# An antibody Fv against a DUF2922 family protein

The target is a DUF2922 family protein from Synergistales, or possibly one domain of it. Its site spans strands, a helix and adjoining loops, with hydrophobic side chains beside an acidic edge.

Target: MKTFRMKFLTDLGKTFVVSLNYAKETISAAEAEAAMDAVIDNDIFDQALVSIAGAELVDRTVTEIL

Starting Fv: VH: QVQLQESGPGLVKPSETLSLTCTVSGGSITNKRDRWGWIRQPPGKGLEWIGSIFYNGRANYNPSLKSRVTISVDTSKNQFSLKMNSMTAADTAVYYCARGILTLDFSSFSILTEYSPYWGQGTLVTVSS VL: QSALTQPPSVSGAPGQRVAISCTGSSANIGYFGSVHWYQQLPRTAPKLLIYGSSKRPSGVPDRFSGSQSGTSASLVITGLQPEDEADYFCQSLDNNFRNVVFGTGTKVTVL

Modelled complex:
Amino acid sequence: MKTFRMKFLTDLGKTFVVSLNYAKETISAAEAEAAMDAVIDNDIFDQALVSIAGAELVDRTVTEIL
Amino acid sequence: QVQLQESGPGLVKPSETLSLTCTVSGGSITNKRDRWGWIRQPPGKGLEWIGSIFYNGRANYNPSLKSRVTISVDTSKNQFSLKMNSMTAADTAVYYCARGILTLDFSSFSILTEYSPYWGQGTLVTVSS
Amino acid sequence: QSALTQPPSVSGAPGQRVAISCTGSSANIGYFGSVHWYQQLPRTAPKLLIYGSSKRPSGVPDRFSGSQSGTSASLVITGLQPEDEADYFCQSLDNNFRNVVFGTGTKVTVL
């Protein structure tokens, strides 16, 4: 299970980050961009989002020692 | 508790414009995550999404219908509307309005998703000369 | 233009299990896609039955279940009852996350 992180620039010049659990192994730049454009265009958050600042797919492994 | 009701003519002549209105009660059209949609169903056939509109007037349309469809919203009346130009017999259908919810997909299968928990009862529009 | 593919019909006797498949192309479900399901009883509006691939709204019996794997989704009805005779539609967003896409529909007949 990976985490997809979407980073947006706000109208106040700050970074707004949205994270989702993601079952697929990869996401293309085109797919990430399409989703993030839809988030901006549909204005689904109270925070005004102006543009894409970045996106990353995080794969974190935890090995339990005890 | 949210209710939607379609209104408009049940009969349209070929080449004329269909105009339908959906009145929303029991809730506000201004919710940021709501998408107000039009869907049609020809008799005995499946569902075809026509388009959806956000409270600020931004709309998305089925690419196959986009050239002749306009959806609009009037937040002061809590209504949204459909205009469809150049009607033909193939456009005879039950027309539904619906409240869609656009949200992040926390199921891990997608990033964004939209589903429609509330539908109007539908109105039959017949295109006949 | 694109629709999600469903079998045209399935049938079962009361008490049996039926399954309805929903499959997409790379443009619809193959890249992204929670799939939602609607029940349409005769001469009524569609009713949301399953959303987010597997979640049931309040009031939907637990004999209805949804699942999704890869580019395919399934609605399962266990303990089939006469009132389950209806049309069932799957639905997703397209790969631009803007346009709603319905499945072709499946008629469930209770024998």

Numbering runs sequentially along each chain, not by an antibody convention. All structures and binding effects here are computational judgments of predicted interfaces, not measurements.

Initially, heavy-chain CDR-H3 covers the target's hydrophobic surface around Leu20, CDR-H1 and CDR-H2 meet the target's Asp41 to Asp43, and the light chain lies against the helix. Each design mutates the baseline, the best design so far.

## 1. Heavy-chain position 106

Arginine in place of Phe106, in CDR-H3, seems to help predicted binding. Both side chains rest against target Leu20, so the contacts do not explain the gain. Arginine may preserve the packing through its aliphatic stem while its charged tip suits the solvent. This design becomes the baseline.

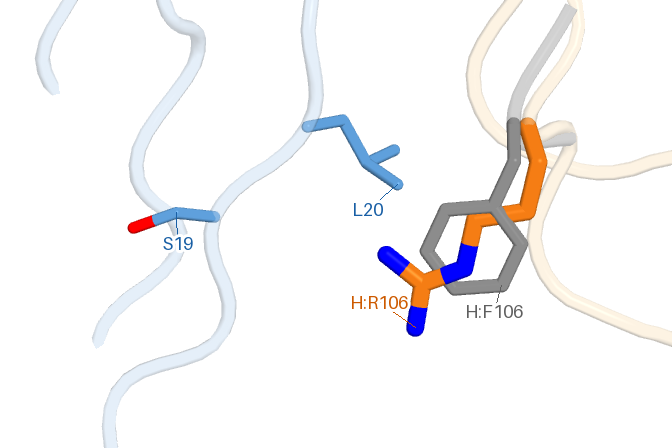
Arginine in place of heavy-chain Phe106 near target Ser19 and Leu20, with the old side chain gray, the new orange and the target blue. The close-ups each come from a single predicted structure, whose polar contacts are dashed; the text follows the consensus of the predictions, so the two can differ.

## 2. Heavy-chain position 58

With lysine in place of Arg58, in CDR-H2, predicted target engagement is comparable to the baseline's. Lysine gives up arginine's packing against target Asp41 but keeps the salt bridge, suggesting that either cation serves. Arginine stays.

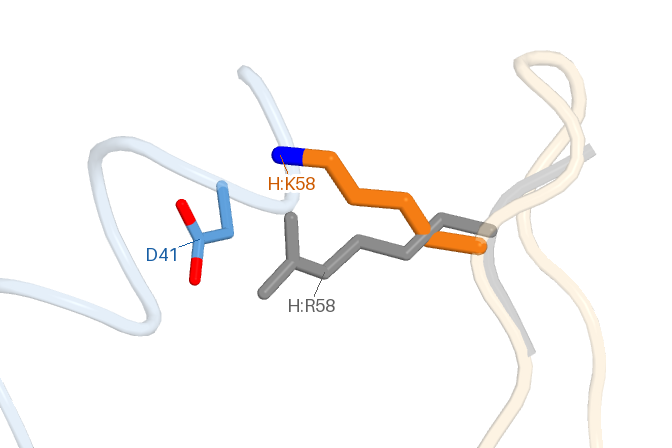
Lysine in place of heavy-chain Arg58, with target Asp41.

## 3. Heavy-chain position 111

Should the binder carry leucine in place of Ile111, in CDR-H3, its affinity is expected to fall sharply. Isoleucine fits among target Phe4, Met6, Leu20, Ile27 and Ala35. Leucine reaches target Val39 but loses Phe4 and Ile27, and heavy-chain Ser108 and Leu112 also shed contacts. The isomers differ in branching, so this pocket apparently reads shape as well as hydrophobicity. Isoleucine is retained.

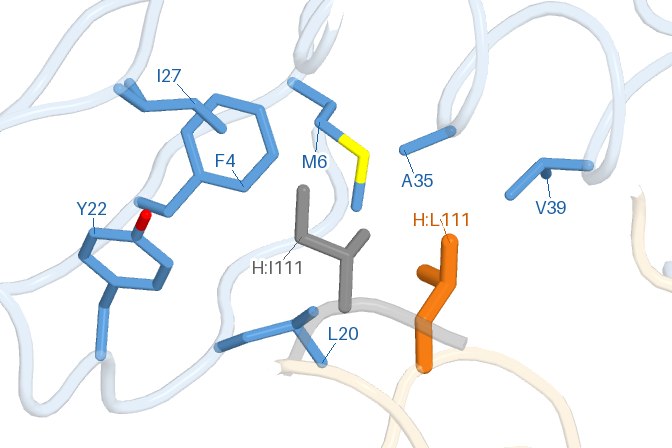
Leucine in place of heavy-chain Ile111, among target Phe4, Met6, Leu20, Ile27, Ala35 and Val39.

## 4. Heavy-chain positions 111 and 112

With proline in place of Ile111 and aspartate in place of Leu112, affinity is estimated to be far below the baseline's. The original pair fills the pocket and covers target Ala35, Ala38 and Val39; the variant cannot be placed reliably on the target. Proline restricts the backbone and aspartate is costly to bury, but their effects cannot be separated. Neither is kept.

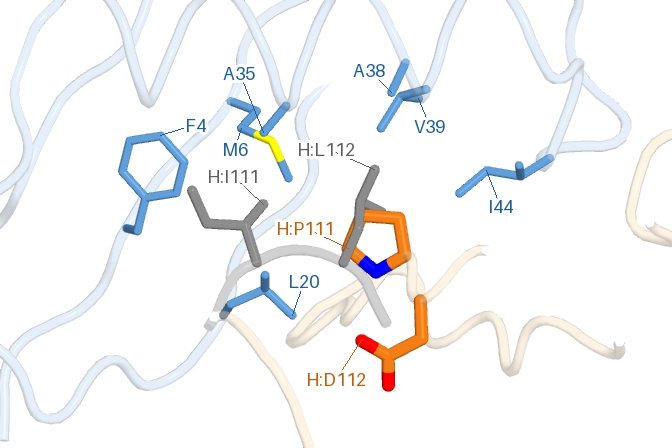
Proline and aspartate in place of heavy-chain Ile111 and Leu112, laid onto the earlier pose near target Phe4, Leu20, Ala35 and Val39.

## 5. Heavy-chain position 109

Tyrosine in place of Phe109, in CDR-H3, leaves predicted affinity about as it is. Phenylalanine only grazes target Lys24, whereas tyrosine lies against target Ala23 and makes a backbone hydrogen bond to Lys24. The added contacts bring no evident benefit, and phenylalanine stays.

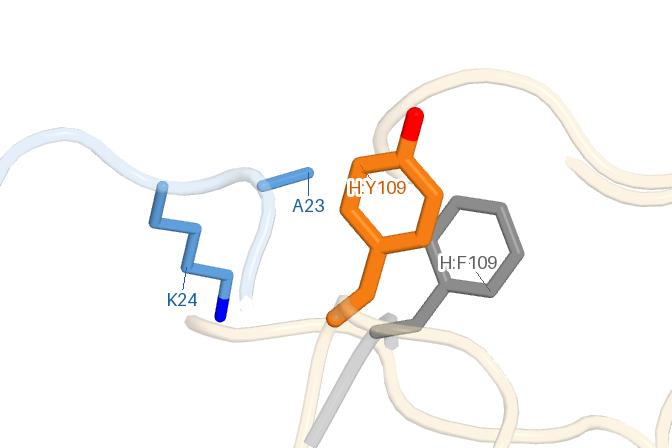
Tyrosine in place of heavy-chain Phe109, with target Ala23 and Lys24.

## 6. Light-chain position 32

Within CDR-L1, isoleucine in place of Phe32 does not appreciably alter computed affinity. In this comparison each residue merely brushes target Lys24, so the ring probably contributes little. The baseline is unchanged.

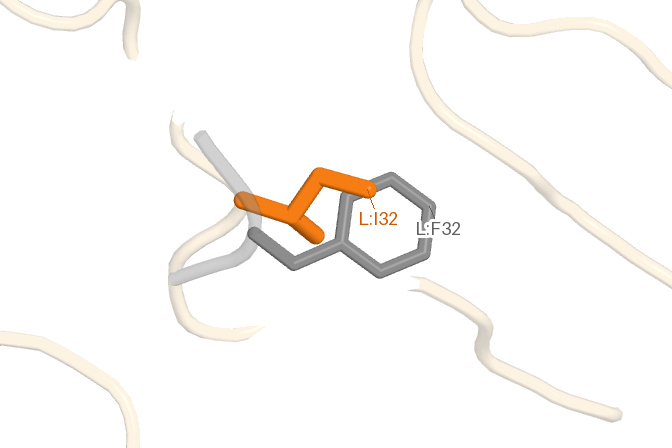
Isoleucine in place of light-chain Phe32, with no target residue close enough to draw.

## 7. Heavy-chain position 54

Tryptophan in place of Phe54, in CDR-H2, seems to hurt predicted binding. Phenylalanine sits against target Asn42, while the larger indole only skims Asp41 and Asn42. Heavy-chain Tyr55 loses its hydrogen bond to target Asp43, and heavy-chain Ile111 and Leu112 lose some packing. The extra bulk may unsettle the fit, and the mutation is dropped.

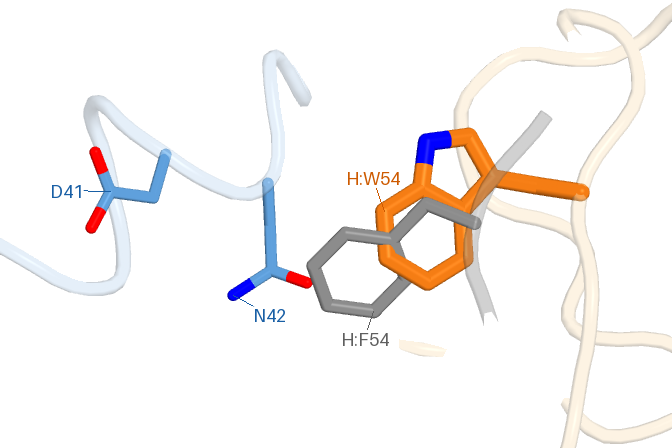
Tryptophan in place of heavy-chain Phe54, with target Asp41 and Asn42.

## 8. Heavy-chain positions 108 and 111

Glycine in place of Ser108 with tyrosine in place of Ile111 reduces modelled target engagement. Serine contacts target Met1, Asn21 and Tyr22 and pairs its backbone with Ala23; glycine holds no lasting contact. Tyrosine leaves the pocket for target Asn21. The pose shifts, and despite new hydrogen bonds elsewhere, heavy-chain Leu104 loses target Val18 and Leu20. Either mutation could be responsible, and both are discarded.

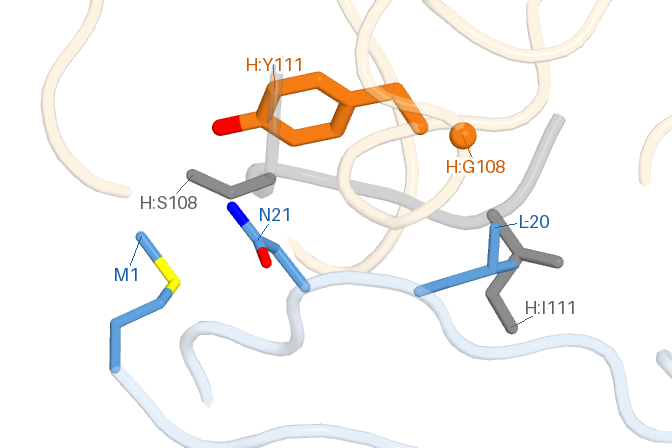
Glycine and tyrosine in place of heavy-chain Ser108 and Ile111, near target Met1, Leu20 and Asn21, with the old binder laid onto the new pose.

## 9. Heavy-chain position 110

Should the binder carry glycine in place of Ser110, in CDR-H3, its affinity is expected to hold steady. Serine lightly touches target Leu20 and Tyr22, and glycine only Leu20. Contacts are both gained and lost elsewhere, chiefly along the acidic edge. The hydroxyl appears dispensable, but serine stays.

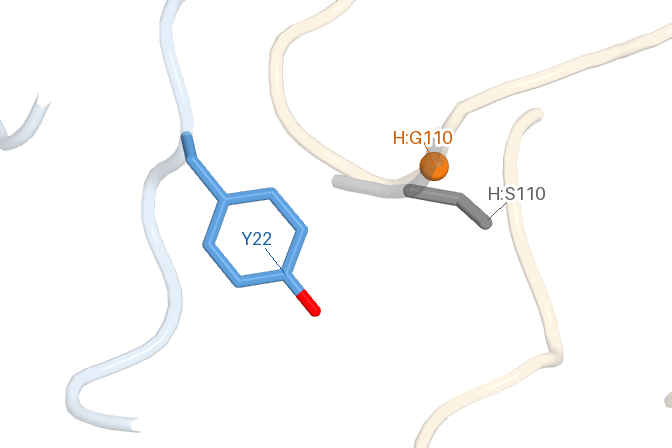
Glycine in place of heavy-chain Ser110, with target Tyr22.

## 10. Heavy-chain position 33 and light-chain position 95

The variant with tyrosine in place of heavy-chain Arg33 and histidine in place of light-chain Asn95 has a lower estimated affinity than the baseline. In CDR-H1, tyrosine preserves arginine's packing on target Ile44 but not its hydrogen bond to that backbone. In CDR-L3, histidine loses asparagine's faint contact with target Ala34. Losing the bond and a positive charge near the acidic edge is a plausible cause, though untested alone. Neither mutation is kept.

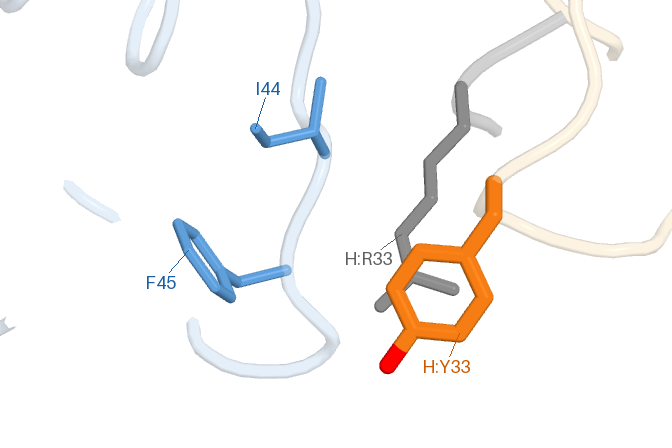
Tyrosine in place of heavy-chain Arg33, with target Ile44 and Phe45.

## 11. Heavy-chain position 104

Proline in place of Leu104, in CDR-H3, weakens predicted affinity. Leucine spans target Val18, Leu20 and Phe45, whereas proline meets only Ile44, and heavy-chain Leu112 loses target Ala35. The short ring probably cannot cover this hydrophobic patch, and new hydrogen bonds from heavy-chain Arg35 to target Asn42 do not compensate. Leucine stays.

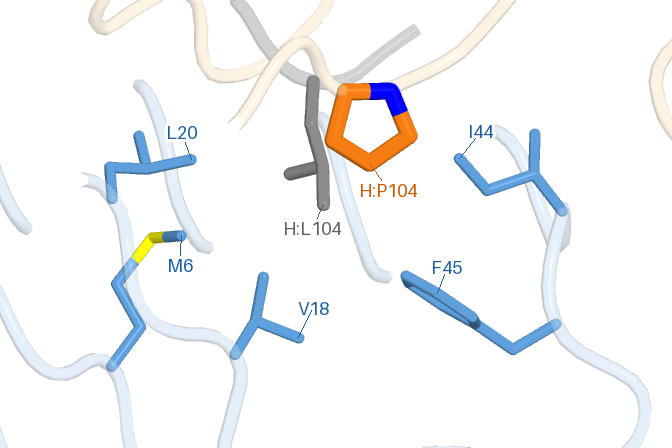
Proline in place of heavy-chain Leu104, near target Val18, Leu20, Ile44 and Phe45.

## 12. Heavy-chain position 109

Within CDR-H3, glutamate in place of Phe109 greatly decreases computed affinity. A marginal contact with target Lys24 gives way to one with Asn21. The pose moves, and heavy-chain Tyr55, Leu104 and Ser108 lose contacts while others form. Since tyrosine is tolerated, an aromatic ring may support the loop's shape, or a negative charge may be unwelcome near this acidic target. The baseline stands.

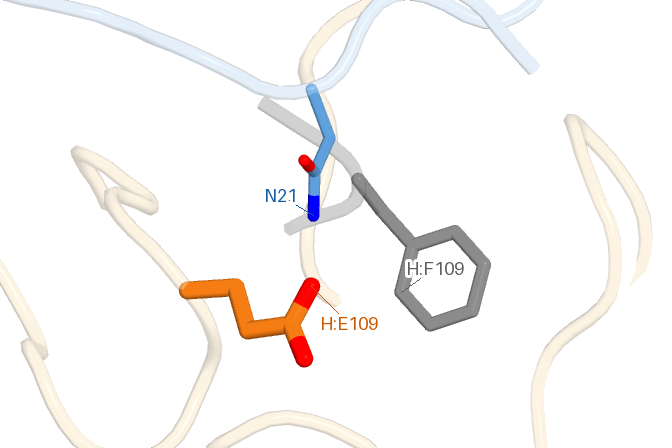
Glutamate in place of heavy-chain Phe109 near target Asn21, with the old binder laid onto the new pose.

## 13. Heavy-chain position 55

Lysine in place of Tyr55, in CDR-H2, appears to help predicted binding. Tyrosine's hydrogen bond to target Asp43 becomes a salt bridge with added packing. Heavy-chain Leu112 also reaches target Ile44, although light-chain Arg98 loses its salt bridge with target Asp41. Charge complementarity is the likely benefit, and this design becomes the baseline.

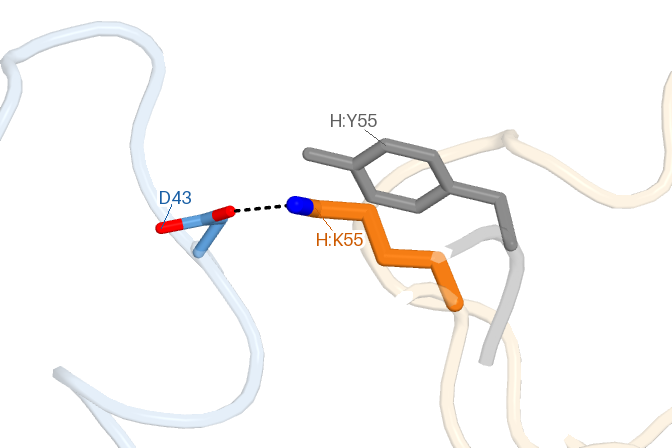
Lysine in place of heavy-chain Tyr55, with target Asp43.

## 14. Light-chain positions 31 and 32

Histidine in place of Tyr31 with leucine in place of Phe32, both in CDR-L1, improves modelled target engagement. Tyrosine hovers at the margin of target Lys24 and Glu31, whereas histidine settles against Lys24. Neither residue at position 32 contacts the target consistently, and heavy-chain Leu112 loses target Ile44. The smaller residues may fit better, but neither can be credited alone. Both enter the baseline.

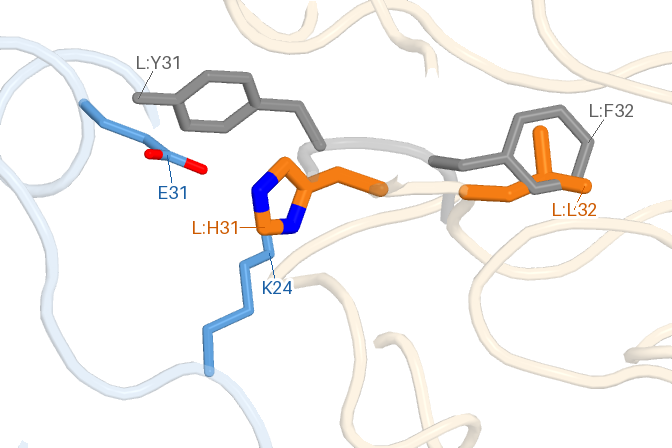
Histidine and leucine in place of light-chain Tyr31 and Phe32, with target Lys24 and Glu31.

## 15. Heavy-chain position 109

Should the binder carry tryptophan in place of Phe109, its affinity is predicted to remain similar. In this baseline, phenylalanine already lies against target Ala23 and makes a backbone hydrogen bond to Lys24. Tryptophan keeps both and adds packing on Lys24, which light-chain His31 loses. One contact apparently replaces another, and phenylalanine stays.

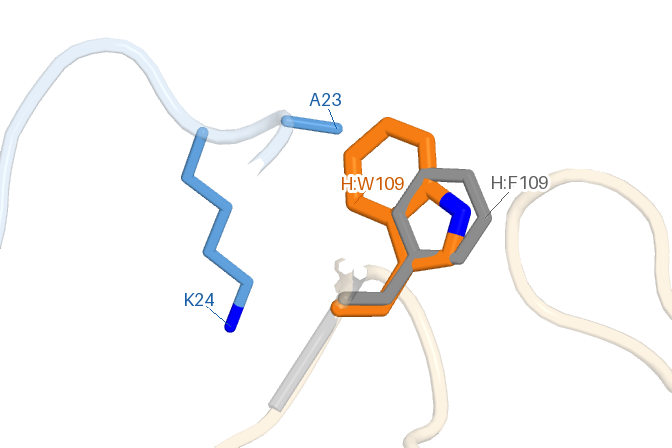
Tryptophan in place of heavy-chain Phe109, with target Ala23 and Lys24.

## 16. Heavy-chain position 110

With tryptophan in place of Ser110, estimated affinity is far lower than the baseline's. Serine sits at the fringe of target Leu20 and Tyr22, while the variant yields no dependable bound arrangement. Given that glycine is tolerated, this position probably has room only for a small residue. Serine is retained.

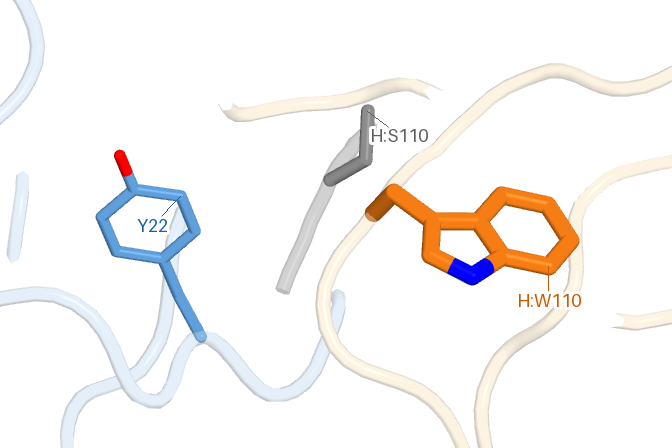
Tryptophan in place of heavy-chain Ser110, with target Tyr22.

## 17. Heavy-chain positions 32 and 108

Arginine in place of Lys32 with isoleucine in place of Ser108 severely weakens predicted affinity. In CDR-H1, arginine keeps lysine's packing on target Asp43 and salt bridge with Asp46, adding a bridge to Asp43 and contacts with Ile44 and Phe45. Isoleucine keeps serine's contact with target Met1 and backbone bond to Ala23, adding packing on Asn21 and Ala23. Light-chain Phe97 loses target Glu31, but the largely richer contacts do not explain so large a fall. Neither mutation is kept.

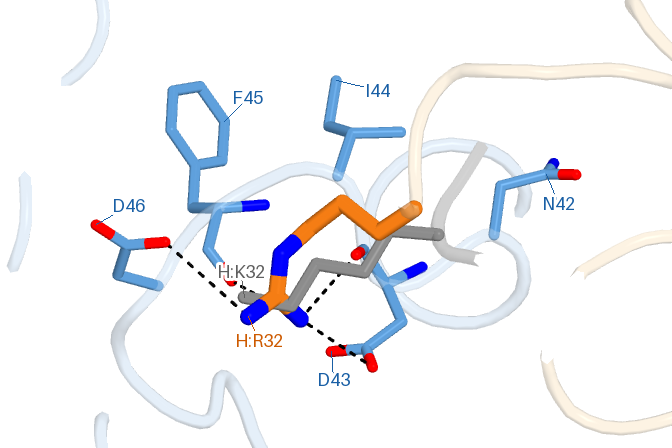
Arginine in place of heavy-chain Lys32, near target Asp43, Ile44, Phe45 and Asp46.

## What the target asks of a binder

The best design is design 14, which carries heavy-chain Lys55 and Arg106 and light-chain His31 and Leu32. Its interface is modelled with confidence, and its predicted binding is far better than the starting Fv's.

Final Fv: VH: QVQLQESGPGLVKPSETLSLTCTVSGGSITNKRDRWGWIRQPPGKGLEWIGSIFKNGRANYNPSLKSRVTISVDTSKNQFSLKMNSMTAADTAVYYCARGILTLDRSSFSILTEYSPYWGQGTLVTVSS VL: QSALTQPPSVSGAPGQRVAISCTGSSANIGHLGSVHWYQQLPRTAPKLLIYGSSKRPSGVPDRFSGSQSGTSASLVITGLQPEDEADYFCQSLDNNFRNVVFGTGTKVTVL

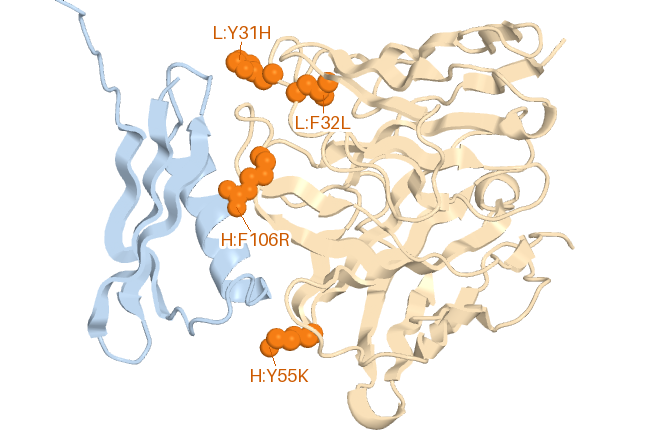
The final complex, with the target pale blue, the binder pale orange and side chains that differ from the start as orange spheres.

The predictions favor a closely fitted hydrophobic center: heavy-chain Ile111 in the pocket around target Phe4, Met6 and Leu20, Leu104 across target Val18 and Phe45, and Leu112 and light-chain Phe97 against the helix. At the acidic edge they favor cations, with heavy-chain Lys32, Lys55 and Arg58 pairing with target Asp46, Asp43 and Asp41, respectively. Between these, heavy-chain Arg33 and Phe54 meet target Asn42.

Heavy-chain Ser108 and Phe109 hydrogen-bond to target Ala23 and Lys24 through backbone contacts, with light-chain His31 alongside. Heavy-chain position 109 accepts any aromatic tried, 110 suits a small residue, and 106 prefers arginine to phenylalanine.

The predictions argue against reshaping heavy-chain Ile111, even to leucine, and against proline at 104, tryptophan at 54 or 110, and glutamate at 109. Additional contacts alone do not ensure better predicted binding.